The target is a bacterial protein of the MoaD/ThiS family. Its site is a largely helical surface with adjoining loops, where acidic side chains lie among other polar residues and a few hydrophobic ones.

The target sequence: METADKNARGCQTAIQVLYFGLVRNAVKEAEETVMLPAGATVRDLLDILCQKHGEPLSDALFTVEGTLTASAMILLDGTNIYYAKGLDTEIDNQKSLHVLLTTTAMAGG

The starting antibody Fv: VH: QVQLVQSGAEVKKPGSSVKVSCKASGYTSTDYGIHWVRQAPGQGLEWMGIIFVSVEITYYNQRFKGRVTITADESTSTAYMELSSLRSEDTAVYYCARSDFASQILDYWGQGTLVTVSS VL: DIVMTQTPLSLSVTPGQPASISCRSSQSLTISEDNRYLHWYLQKPGQSPQLLIYKASNRASGVPDRFSGSGSGTDFTLKISRVEAEDVGVYYCMQTLDGTRTFGQGTKLEIK

All structures and outcomes here are computed predictions, and none comes from an experiment. Numbering is sequential along each chain, with no antibody scheme applied. Binder residues are marked VH or VL, and unmarked residues belong to the target. Each round starts from the parent, the best design so far.

Round 1 changes VH Glu56 to Gly in CDR-H2 and VH Phe101 to Lys in CDR-H3. The starting design cannot be placed reliably on the target, so neither old residue has known contacts. The variant ranks better and becomes the parent. VH Gly56 makes no lasting contact, and VH Lys101 only grazes Val64. Removing a negative charge and adding a positive one may suit the acidic site, but neither replacement can be credited alone.

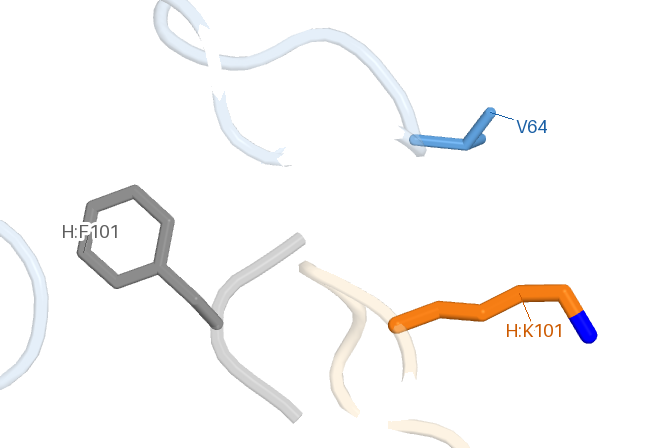
VH Phe101 to Lys near Val64, with the old binder laid onto the new pose, the old side chain gray, the new one orange and the target blue. Throughout, dashed lines are the polar contacts of just the one model drawn; the text follows the consensus of the predictions, so the two can differ.

Round 2 changes VH Ser103 to Gly in CDR-H3 and VL Gly99 to Ser in CDR-L3. The old serine brushes Glu55, and the old glycine hydrogen-bonds to Gln51 through its backbone. The pair is inferior by the score and is dropped. No dependable pose remains. Added flexibility in CDR-H3 or crowding in CDR-L3 could be responsible.

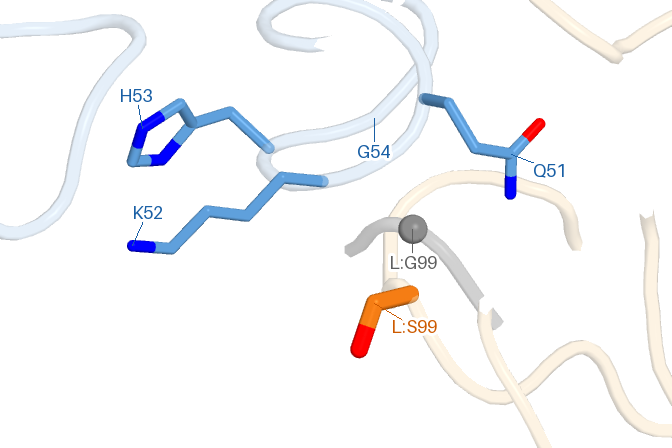
VL Gly99 to Ser, laid onto the parent's pose beside Gln51, Lys52, His53 and Gly54.

Round 3 makes two replacements in CDR-L3, VL Thr96 to Val and VL Arg101 to Lys. The threonine rests against Glu55 and hydrogen-bonds with it, including backbone to backbone, while the arginine hydrogen-bonds to Gln51. The predicted effect is negative, and the parent stays. The variant's placement is uncertain. Valine lacks threonine's hydroxyl and lysine lacks arginine's broad guanidinium group, so either could disturb the hydrogen bonding.

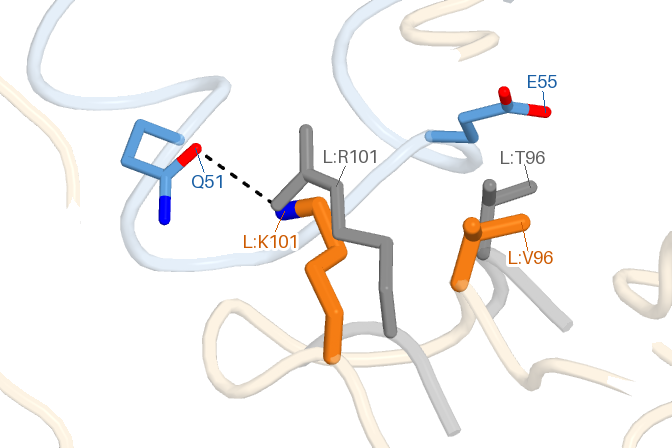
VL Thr96 to Val and VL Arg101 to Lys, with Gln51 and Glu55.

Round 4 changes VH Ile57 to Val in CDR-H2 and VL Asp98 to Gln in CDR-L3. The isoleucine lies against Ile48, and the aspartate skims Lys52, His53 and Gly54. The ranking is about the same, so the parent is kept. VH Val57 still meets Ile48, and VL Gln98 lightly touches Lys28, His53 and Gly54. Elsewhere VH Gln104 gains contact with Ser58, while VH Tyr59 leaves Gln51, VH Ile105 leaves Glu55 and VL Leu97 leaves Pro56. The replacements may each be neutral or may cancel.

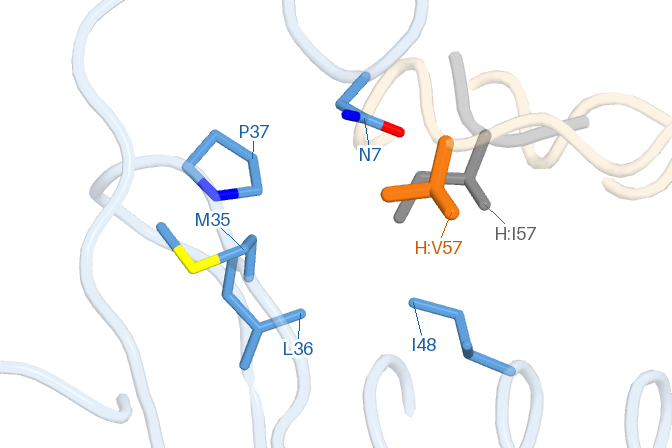
VH Ile57 to Val, with Asn7, Met35, Leu36, Pro37 and Ile48.

Round 5 changes only VL Arg101 to Asn, at the position that hydrogen-bonds to Gln51. The modelled interaction gets much weaker, and no reliable pose emerges. Asparagine can form hydrogen bonds too, but it probably lacks the reach or the charge that arginine supplies here.

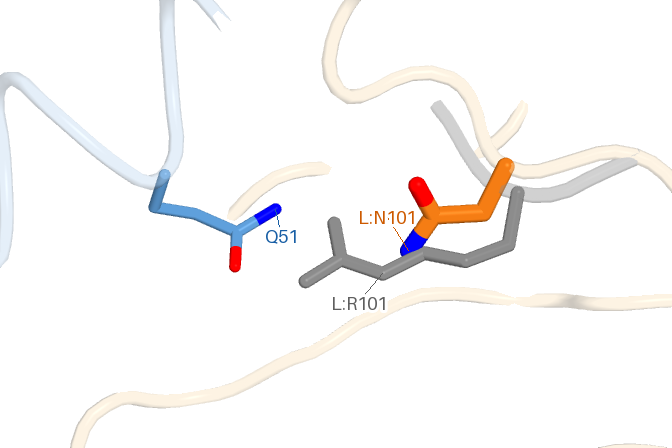
VL Arg101 to Asn, laid onto the parent's pose beside Gln51.

Round 6 changes VL Gly99 to Leu, where the backbone bonds to Gln51. This design ranks far worse and cannot be placed with confidence. A bulky side chain may crowd the target, or the loop may need a backbone shape that glycine adopts most easily.

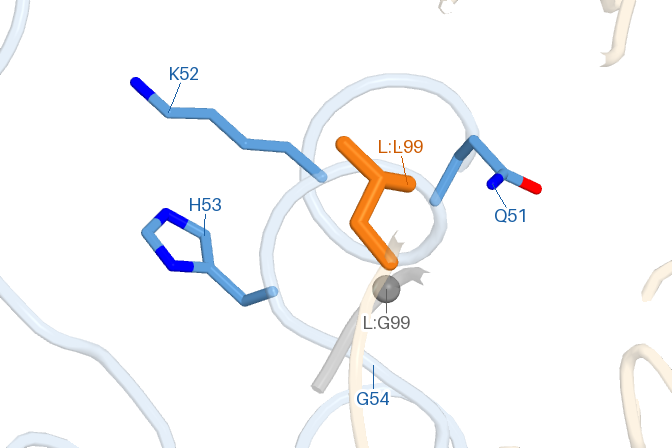
VL Gly99 to Leu, laid onto the parent's pose beside Gln51 through Gly54.

Round 7 combines VH Tyr59 to Val in CDR-H2 with VL Tyr37 to Asn in CDR-L1. The VH tyrosine leans on Gln51. The VL tyrosine lies across Glu55, Pro56 and Asp59 and hydrogen-bonds to Asp59. The predicted effect is strongly negative, with no trustworthy pose. Both replacements remove an aromatic ring, so lost packing is a likely cause, though their shares cannot be separated.

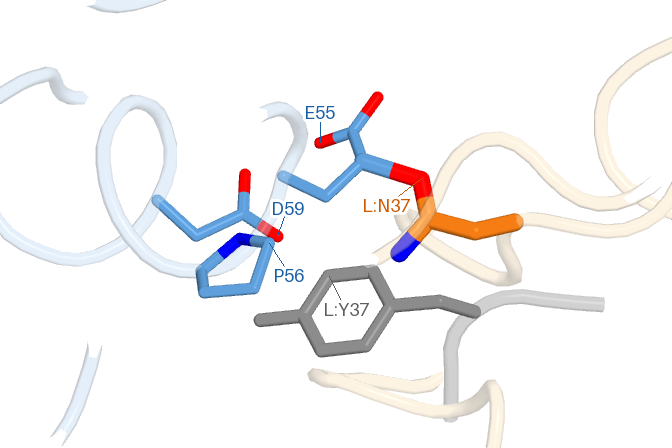
VL Tyr37 to Asn, with Glu55, Pro56 and Asp59.

Round 8 changes VL Tyr37 to Asp alone, replacing the ring that covers Glu55, Pro56 and Asp59. The result is far inferior by the score, and its pose is unresolved. Aspartate offers little packing surface and would put a negative charge beside the target's own carboxylates.

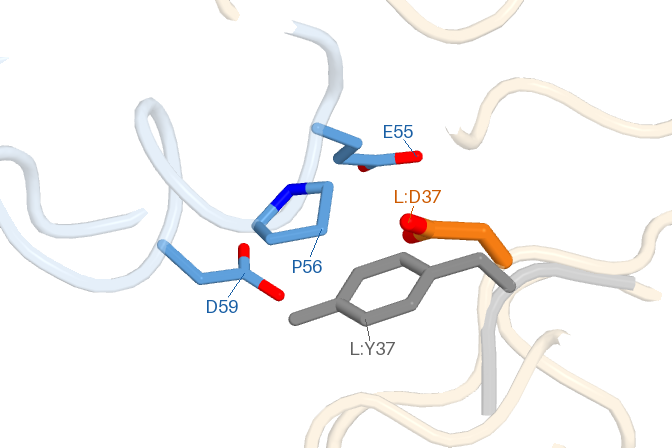
VL Tyr37 to Asp, laid onto the parent's pose beside Glu55, Pro56 and Asp59.

Round 9 tries VL Tyr37 to Arg against the same patch. The modelled interaction gets far weaker, again without a settled pose. Since a positive charge also fares badly, the patch probably favors tyrosine's flat ring and hydroxyl over simple charge pairing.

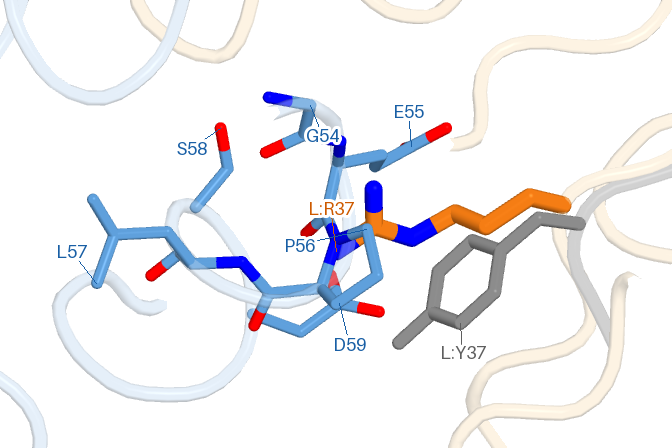
VL Tyr37 to Arg, laid onto the parent's pose beside Gly54 through Asp59.

Round 10 takes VH Ile57 to Val by itself, at the contact with Ile48. It ranks better and is carried forward. The valine keeps that contact, while VL Leu97 loses its packing against Pro56. These contacts do not explain the gain, although the smaller side chain may fit more easily. The comparison suggests that VL Asp98 to Gln offsets this benefit in round 4.

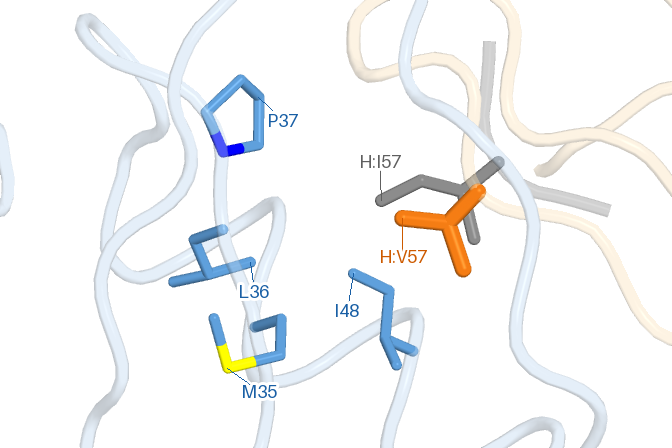
VH Ile57 to Val, with Met35, Leu36, Pro37 and Ile48.

Round 11 changes VH Ser103 to Arg, where the serine only brushes Glu55. The predicted effect is positive, and the arginine joins the parent. It too makes just a glancing contact with Glu55, so no new bond accounts for the result. Longer-range attraction to the acidic surface is a plausible reason.

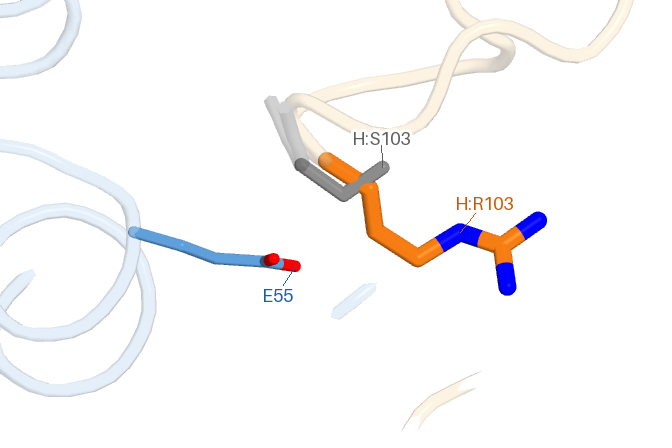
VH Ser103 to Arg, with Glu55.

Round 12 changes VL Gly99 to His, at the backbone hydrogen bond to Gln51. By the score, the variant is far inferior. The histidine keeps that bond and adds packing against Lys52, so the contacts alone do not explain the loss. Serine and leucine here also appear in poorer designs, which suggests that a side chain strains or crowds this loop.

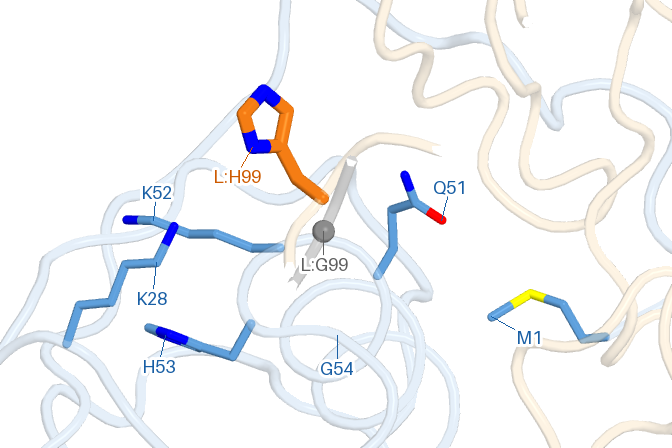
VL Gly99 to His, with Met1, Lys28 and Gln51 through Gly54.

Round 13 pairs VL Tyr37 to Arg with VL Arg101 to Lys. The tyrosine covers Glu55, Pro56 and Asp59, and the old arginine bonds to Gln51. The combination ranks far worse and has no reliable placement. The tyrosine replacement does comparable harm alone, so this says little about the lysine.

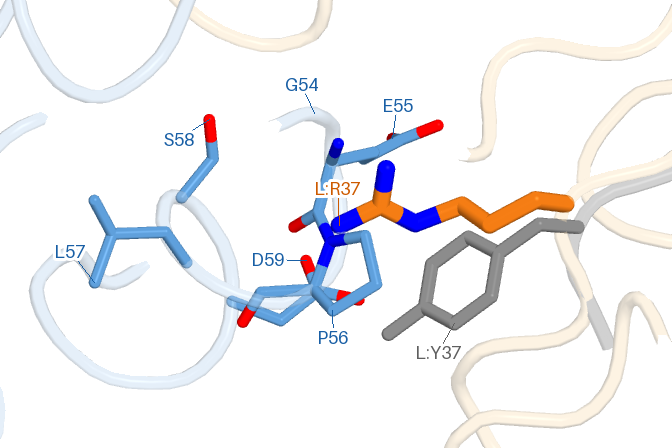
VL Tyr37 to Arg in the paired variant, laid onto the parent's pose beside Gly54 through Asp59.

Round 14 changes VH Gly56 to Val and VL Thr96 to Asp. The glycine has no stable partner, whereas the threonine packs and hydrogen-bonds with Glu55. The modelled interaction gets much weaker, and the pose becomes uncertain. Repulsion between the new aspartate and Glu55 is plausible, but valine could also distort CDR-H2.

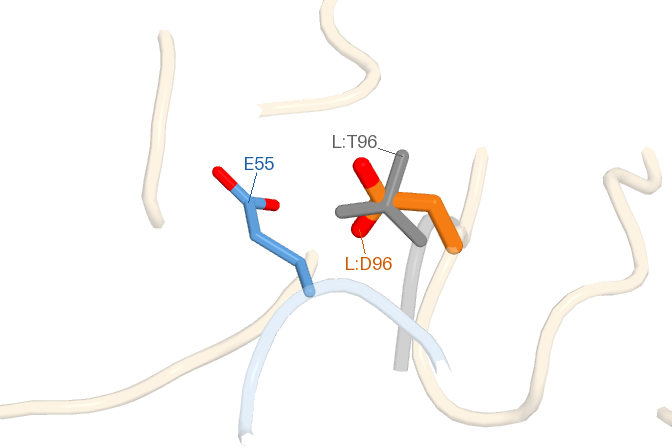
VL Thr96 to Asp, with Glu55.

Round 15 changes VH Gly33 to Asn in CDR-H1 and VH Gln104 to Gly in CDR-H3. The old glycine makes no lasting contact. The glutamine lies against Glu55 and hydrogen-bonds to Ser58 and the backbone of Cys50. This variant ranks far better and becomes the parent. VH Asn33 hydrogen-bonds to Asp47, and the backbone of VH Gly104 to Glu55. Elsewhere VH Ser54 gains a hydrogen bond to Asp44, and VH Lys101 forms a salt bridge with Asp44 and rests against Asp47, while VL Gly99 loses its bond to Gln51. Removing the glutamine may let VH settle against the acidic helix while the asparagine anchors it, but the gain belongs to the pair.

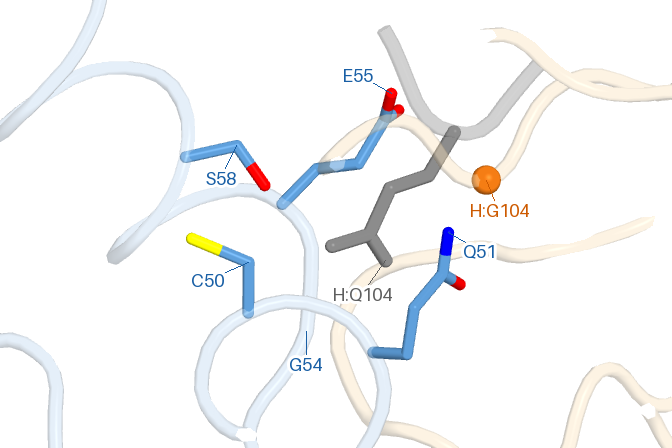
VH Gln104 to Gly, with Cys50, Gln51, Gly54, Glu55 and Ser58.

Round 16 changes VH Phe52 to Ile in CDR-H2 and VL Leu97 to Phe in CDR-L3. The old phenylalanine sits against Asp47, Ile48 and Gln51, and the leucine, in this parent, again meets Pro56. The score is essentially unchanged, and neither replacement is kept. Both new residues retain those partners, and VH Lys101 gains a salt bridge with Asp47. These positions may tolerate other hydrophobic shapes, unless opposing effects cancel.

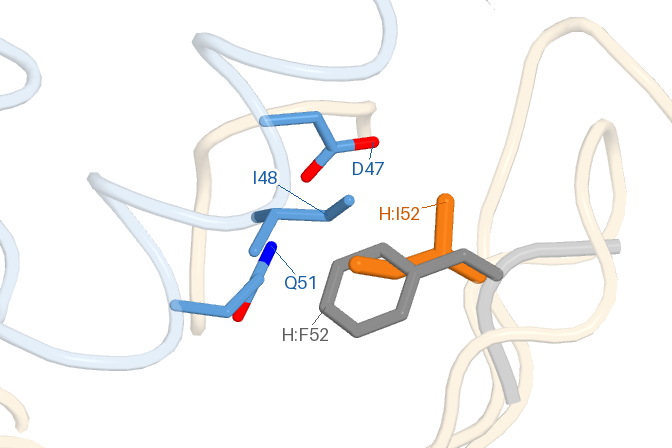
VH Phe52 to Ile, with Asp47, Ile48 and Gln51.

The best design overall comes from round 15: VH: QVQLVQSGAEVKKPGSSVKVSCKASGYTSTDYNIHWVRQAPGQGLEWMGIIFVSVGVTYYNQRFKGRVTITADESTSTAYMELSSLRSEDTAVYYCARSDKARGILDYWGQGTLVTVSS VL: DIVMTQTPLSLSVTPGQPASISCRSSQSLTISEDNRYLHWYLQKPGQSPQLLIYKASNRASGVPDRFSGSGSGTDFTLKISRVEAEDVGVYYCMQTLDGTRTFGQGTKLEIK

It ranks far better than the start, and its interface is predicted with confidence. It carries VH Gly33 to Asn, VH Glu56 to Gly, VH Ile57 to Val, VH Phe101 to Lys, VH Ser103 to Arg and VH Gln104 to Gly, with VL unchanged.

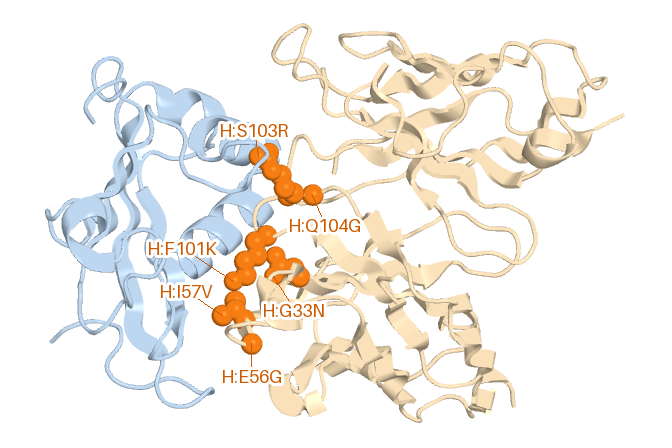
The whole final complex, with the target pale blue, the binder pale orange and the side chains that differ from the start as orange spheres.

The predictions favor a binder that meets this target's acidic residues with hydrogen-bond donors and well-placed positive charges. VH Asn33, VH Ser54 and VH Lys101 serve Asp44 and Asp47. In the final model, VH Arg103 and VL Lys55 form salt bridges with Asp59, and that arginine also bonds to the backbone of Phe62 and Thr63. Small residues in CDR-H3 appear to allow a close approach, with the backbone of VH Ala102 bonding to Asp47 and Ser58, and that of VH Gly104 to Glu55. Hydrophobic side chains complete the fit: VH Phe52 and VH Val57 at Ile48, VH Val55 at Pro37 and Ala40, and VL Ile31 and VL Leu97 at Pro56.

In VL, the predictions favor keeping the ring and hydroxyl of VL Tyr37, the long donor side chain of VL Arg101 and the absence of a side chain at VL Gly99. The small, polar VL Thr96 also looks worth keeping, although it is replaced only in paired changes. They argue against either charge in place of VL Tyr37, bulk in place of VL Gly99 and a short, neutral residue in place of VL Arg101.